The target is Protein ApaG.

Target sequence: MVKTHEIARYECETRGVAVRVTPEFLDDQSDPDRQLYMWAYTIEIENRGDETVQLVSRYWLVTDGTGKIETVRGPGVVGEQPVLEPGQRYSYTSGSPLKTPSGFMRGSFEMSLASGSRFDAVIPAFSLDSPYDRTSVH

Starting minibinder sequence: RRRKKIVQEVTVTKPDGTEHIEEIVLRGEVDNQQEVEDDVEHIKLVPSAILANYPGYTYTSKIEVEVSPV

Every structure and outcome described here is a computational prediction, not a measurement.

Trial 1, D31Q/H42D, scores far below the starting design, which remains the incumbent. On the binder's helix, H42 rests against target L36 and P97. Aspartate keeps those contacts and adds a salt bridge to target K99, but binder E35 loses its backbone hydrogen bond to that lysine. Binder loop residue 31 gives up a marginal contact with target K68. A carboxylate may be costly beside nonpolar side chains, although the two mutations cannot be separated.

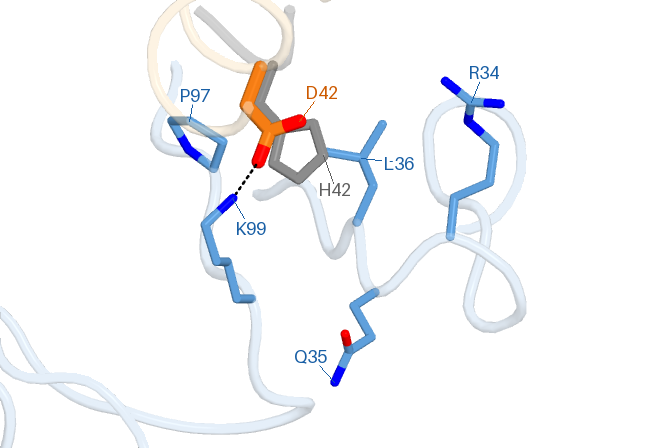
H42D near target L36, P97 and K99, with the old side chain gray, the new one orange and target residues blue. Only one of the repeated predictions is pictured each time, with dashes for its possible hydrogen bonds; some don't hold up in repeat predictions, and the text doesn't count them.

Trial 2, E35W/L45W, is strongly disfavored by the calculation. In the incumbent's helix, E35 forms a salt bridge with target K68, while L45 grazes target L36 and M38. The variant cannot be placed reliably on the target. Losing a charge pair and accommodating two bulky rings are both plausible causes.

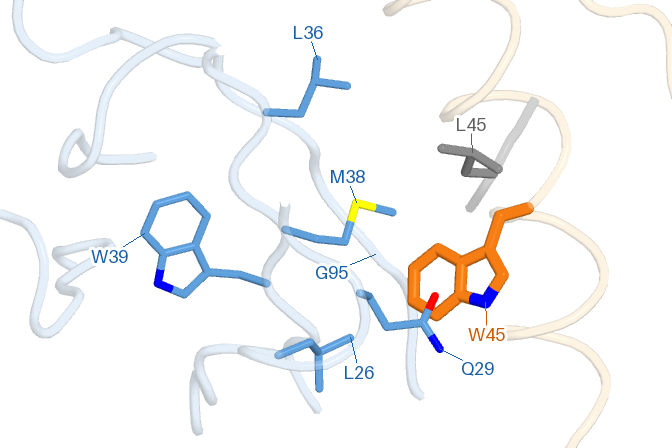
L45W beside target Q29, L36 and M38.

In trial 3, I24L/R27G underperforms badly in silico. Both positions lie on the binder's second strand, where I24 lightly touches the target around V72 and R27 pairs its backbone with target T71. No dependable binding arrangement emerges. Glycine can make the same backbone hydrogen bonds, but its flexibility may destabilize the strand that presents them.

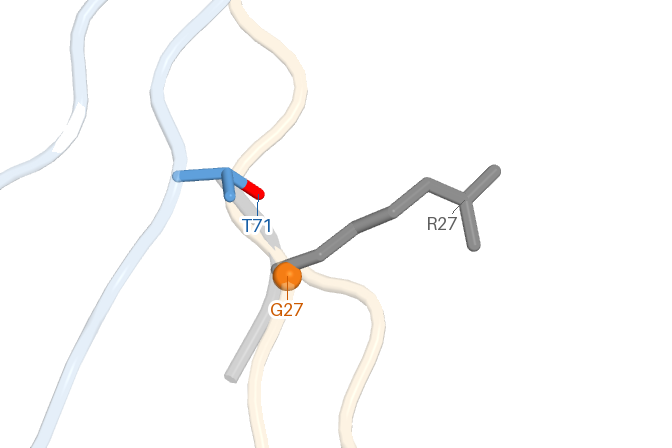
R27G opposite target T71.

Trial 4, H20L/H42Y, scores above the starting design and becomes the incumbent. On the second strand, L20 trades histidine's hydrogen bond to the backbone of target G79 for broader packing across target P75, V78 and G79. On the helix, Y42 lies against target E70, P97, L98 and K99, hydrogen bonding to E70 and the P97 backbone. The binder also shifts, and its E23 now pairs with the backbone of target R73. Fuller packing at both sites may explain the gain, but neither mutation can be credited alone.

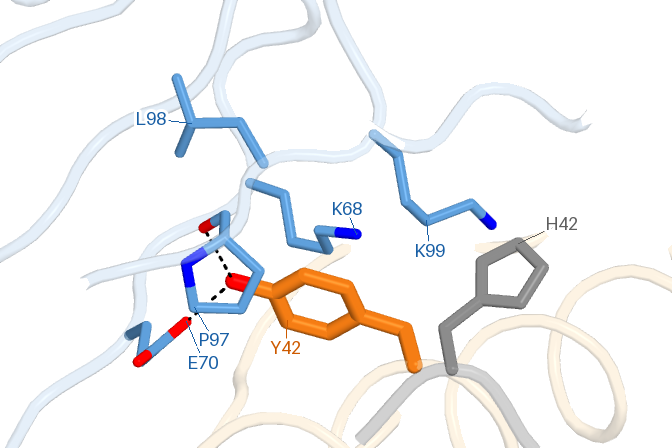
H42Y among target E70, P97, L98 and K99, with the old binder overlaid on the new pose.

Trial 5, I24F/N53Y, is predicted to be strongly deleterious. Binder I24 sits against target E70 and V72, whereas phenylalanine only brushes target R58, R73 and S94. In the loop after the helix, Y53 replaces faint contacts with a hydrogen bond to target E24 and packing against target A40 and T93. The binder moves, and its L20 leaves target P75 and V78, so the new contacts may come at the expense of established ones.

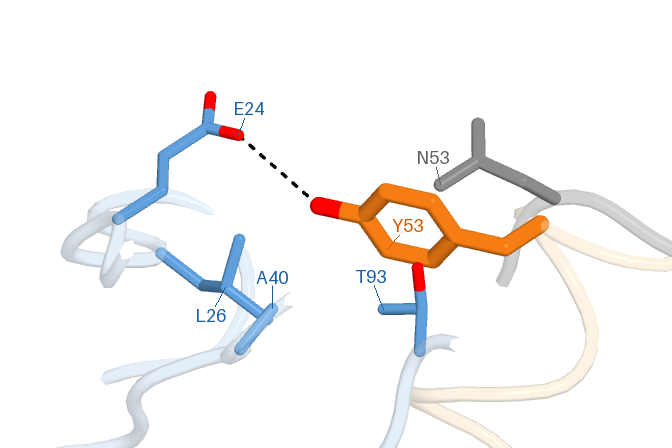
N53Y near target E24, A40 and T93, with the old binder overlaid on the new pose.

Trial 6, E23T/Y42F, scores far below the incumbent. Binder E23 normally pairs with target R73 through its backbone, which threonine could also do. Phenylalanine lacks the hydroxyl that lets binder Y42 hydrogen bond to target E70. The variant has no trustworthy placement, however, so the contacts cannot establish a cause.

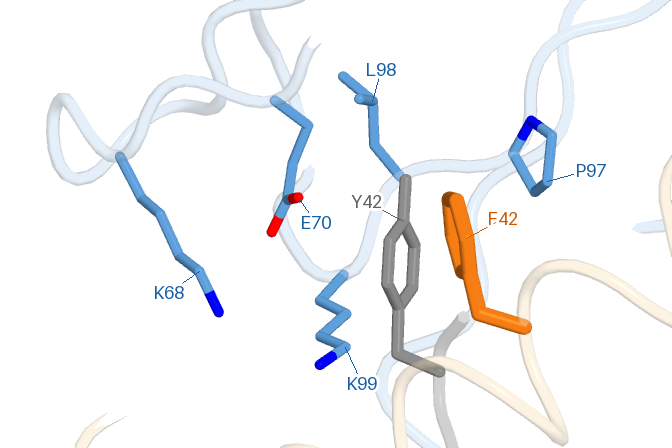
Y42F beside target E70, P97 and K99.

Trial 7, V25N/V46K, is predicted to be neutral, and the incumbent stays. Binder residue 25 keeps its backbone pairing with target T71, an interaction that needs no particular side chain. On the helix, K46 preserves valine's contact with target P97 and adds a salt bridge to target E70 and a hydrogen bond to target S96. Lost packing by binder I24 and A49 may offset these additions.

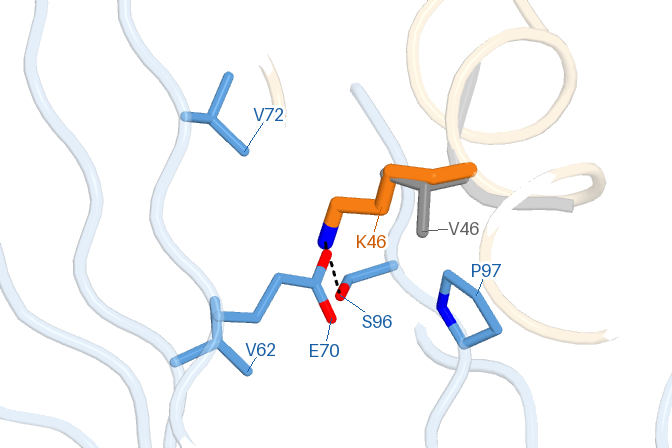
V46K near target E70, S96 and P97.

The calculation heavily disfavors trial 8, E22D/E23A. On the second strand, the shorter D22 retains the salt bridge to target R58, but the backbone of residue 23 switches from target R73 to R58. Binder V25 now pairs with R73, and binder L20 loses target P75 and V78. This suggests that the strand has slipped into a less favorable register despite keeping its charge pair.

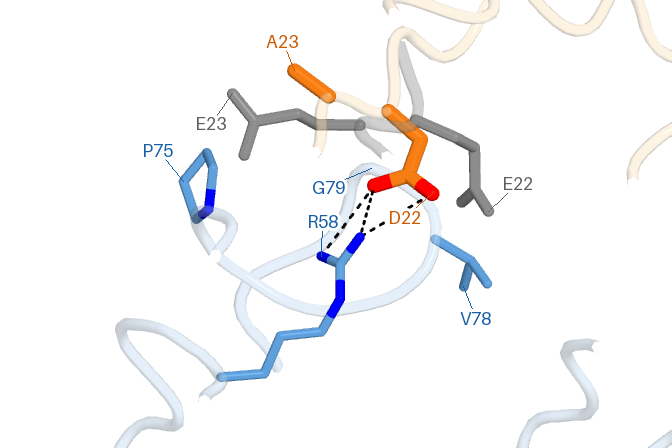
E22D/E23A near target R58, P75 and V78, with the old binder overlaid on the new pose.

Trial 9, E22M/Y54F, underperforms by a wide margin in silico. Methionine cannot reproduce the salt bridge from binder E22 to target R58 and makes only glancing contacts there. Binder loop residue 54 touches target V78 with either ring. The lost charge pair is the likelier cause, though this trial does not isolate it.

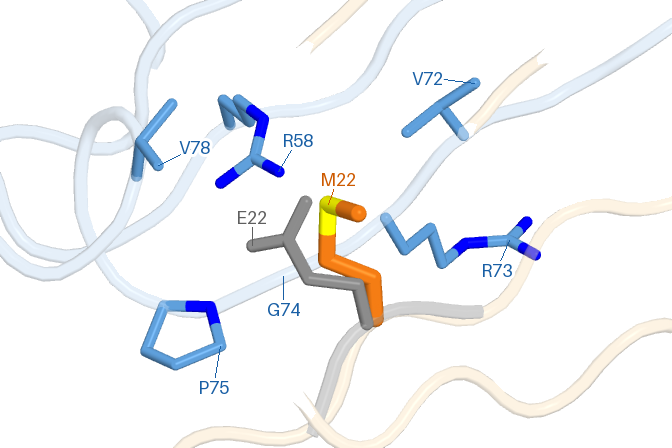
E22M beside target R58, V72 and R73.

Trial 10, K4L/Y54F, is predicted to be beneficial, and both mutations join the incumbent. On the first strand, K4 had touched target K68, while L4 has no lasting target contact. Binder F54 extends its packing from target V78 to V77 and Y92, and binder V12 and E22 also settle against V78. Removing a hydroxyl may suit this nonpolar patch, and removing a positive charge near K68 may also help. Since Y54F appears here too, E22M looks more responsible for the result of trial 9.

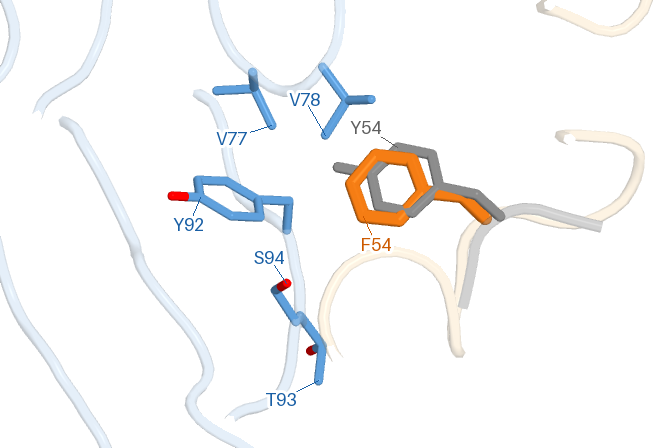
Y54F among target V77, V78 and Y92.

Trial 11, V25R/Y42L, scores level with the incumbent and is not kept. Binder R25 maintains the backbone pairing with target T71. Binder L42 loses tyrosine's hydrogen bonds and its contact with target E70, yet still covers target P97, L98 and K99. Packing on this stretch may matter more than the polar bonds.

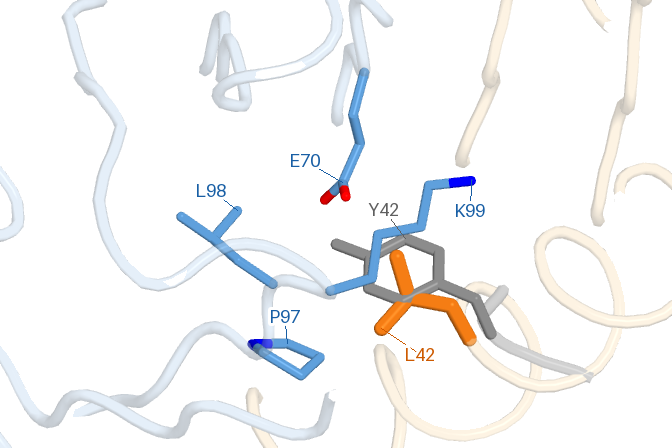
Y42L near target E70, P97, L98 and K99.

In trial 12, G28Y/I50Q scores below the incumbent. On the second strand, Y28 turns a faint contact with target K68 into packing, while binder Y42 stops packing against target E70. On the helix, Q50 keeps isoleucine's backbone hydrogen bond to target S94. A polar amide may suit that site less well than a hydrocarbon, but the contacts offer no clear explanation.

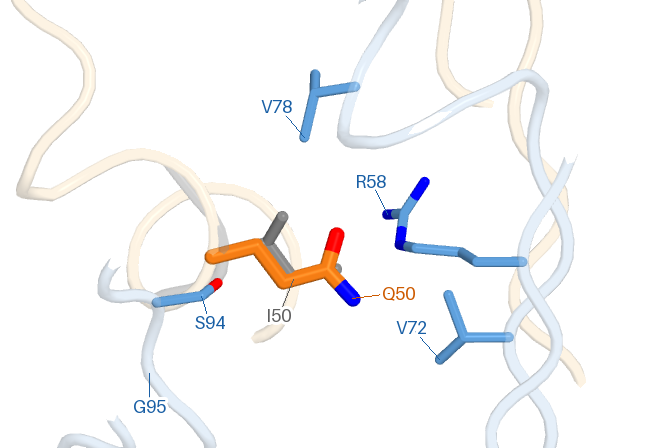
I50Q near target V72, V78 and S94.

Trial 13, G28Q/N53T, is neither favored nor disfavored by the calculation. Binder Q28 reaches beyond glycine to hydrogen bond with target T66 and lean on target K68. Binder T53 keeps the contact with target T93 and adds a hydrogen bond to its backbone. Meanwhile, binder I24, L26 and D39 lose packing contacts, possibly cancelling the benefit. The incumbent is unchanged.

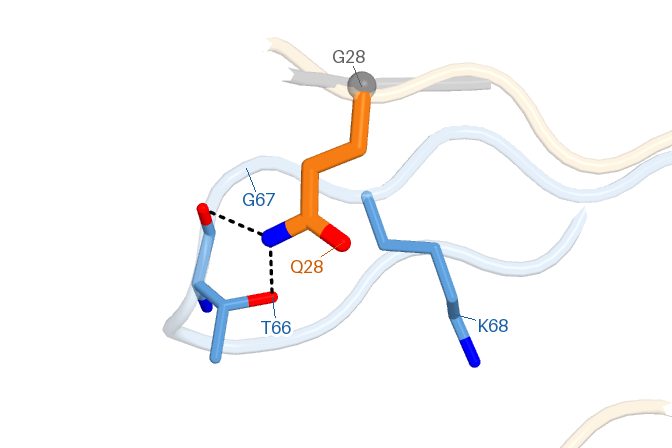
G28Q beside target T66, G67 and K68.

Trial 14, E23T/F54Y, matches the incumbent in silico and is not carried forward. Binder T23 retains the backbone pairing with target R73. Restoring tyrosine at binder position 54 keeps target V78 but loses V77 and Y92. Unless the mutations compensate for each other, phenylalanine alone does not explain trial 10, and E23T alone does not explain trial 6.

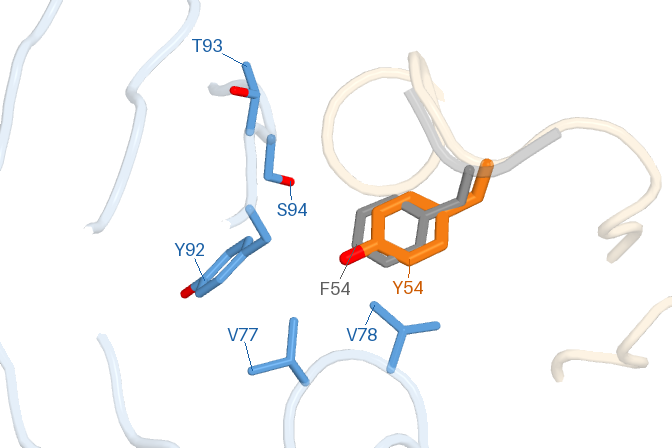
F54Y among target V77, V78 and Y92.

For trial 15, Y42F/V46I, the prediction is neutral and the incumbent stands. Binder F42 gives up tyrosine's hydrogen bonds but stays against target P97, L98 and K99. Binder I46 touches target E70 and P97, as valine does. Both mutations from trial 6 are thus tolerated in other combinations, suggesting that their earlier effect depends on being together or on the surrounding sequence.

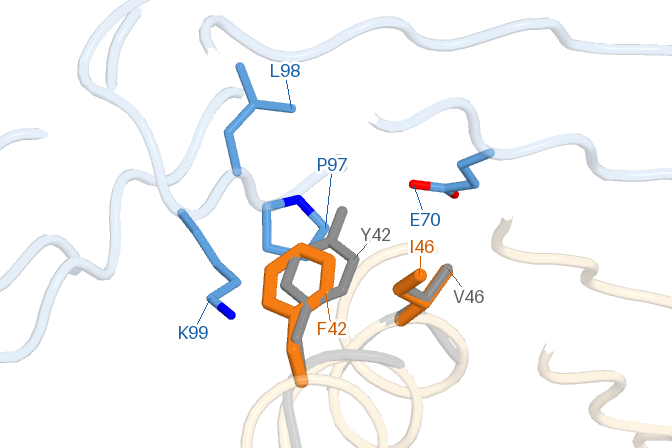
Y42F/V46I near target E70, P97, L98 and K99.

Trial 16, E37K/Y42H, scores about the same as the incumbent and does not replace it. Helix position 37 makes no persistent target contact with either charge. Binder H42 still hydrogen bonds to target E70 and lies along target P97, L98 and K99. In this background, the original histidine appears able to do much of tyrosine's job.

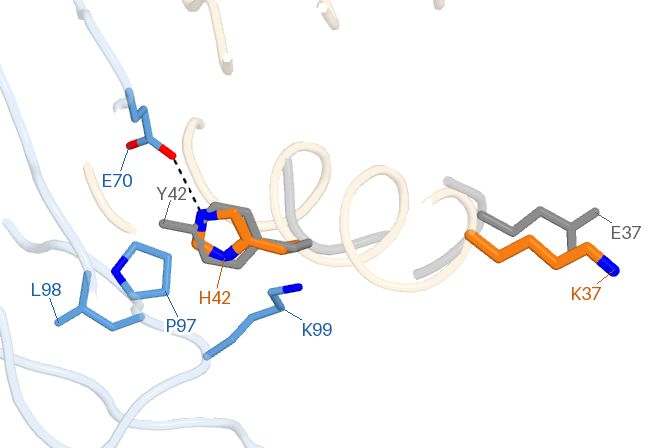
E37K/Y42H, with target E70, P97, L98 and K99.

Trial 17, R2K/L20H, makes no appreciable difference in silico and is not retained. Neither basic residue at position 2, on the first strand, engages the target steadily. Binder H20 covers target P75, V78 and G79 as leucine does and regains a hydrogen bond to the G79 backbone, while binder V12, E22 and L51 lose contact with V78. Each mutation from trial 4 has now been reversed without clear cost, so the source of that gain remains unresolved.

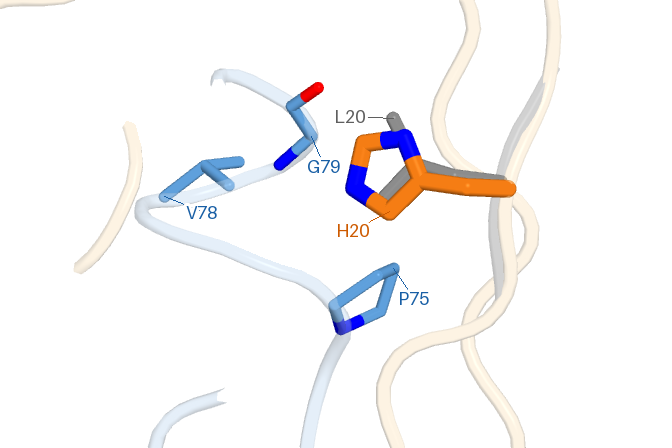
L20H beside target P75, V78 and G79.

The best design in the series carries K4L/H20L/H42Y/Y54F. It scores far above the starting design, and its interface is predicted with confidence.

Final sequence: RRRLKIVQEVTVTKPDGTELIEEIVLRGEVDNQQEVEDDVEYIKLVPSAILANFPGYTYTSKIEVEVSPV

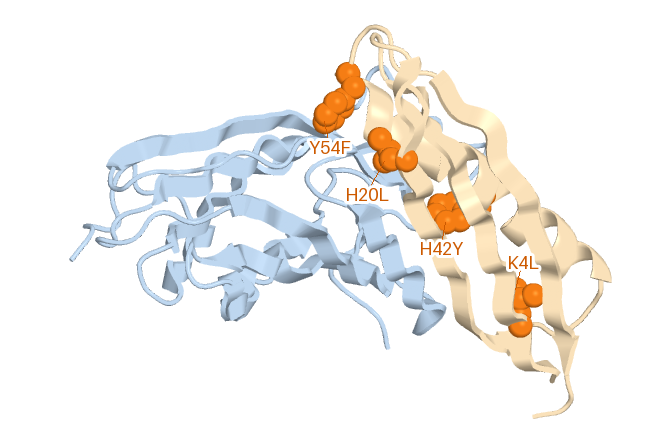
The final complex, with the target pale blue, the binder pale orange and the K4L/H20L/H42Y/Y54F side chains as orange spheres.

Against ApaG, the predictions favor a binder strand whose residues 23, 25 and 27 pair with the backbones of target R73, T71 and I69. Side chains can vary at 25 and, in some backgrounds, at 23. Glutamate is preferred at binder position 22, facing target R58, and isoleucine at 24 fits against target E70 and V72.

On the helix, the predictions favor a sizeable, uncharged residue at 42 to cover target P97 through K99. Tyrosine, histidine, leucine and phenylalanine all serve in the final background. Binder V46 and A49 extend this packing, while binder D39 pairs with target K68 and K99. Around target V78, the favored arrangement is a largely nonpolar cluster of binder V12, L20, L51, F54 and Y57, with histidine tolerated at 20 and tyrosine at 54. Binder K14 adds a salt bridge to nearby target E80.

The changes to avoid, each tested only alongside another mutation, include shortening or neutralizing binder E22, glycine at 27, aspartate at 42, glutamine at 50, and bulky aromatics at 24, 35 or 45. Extra hydrogen bonds and salt bridges bring no predicted advantage in these variants when they come at the cost of strand register or overall packing.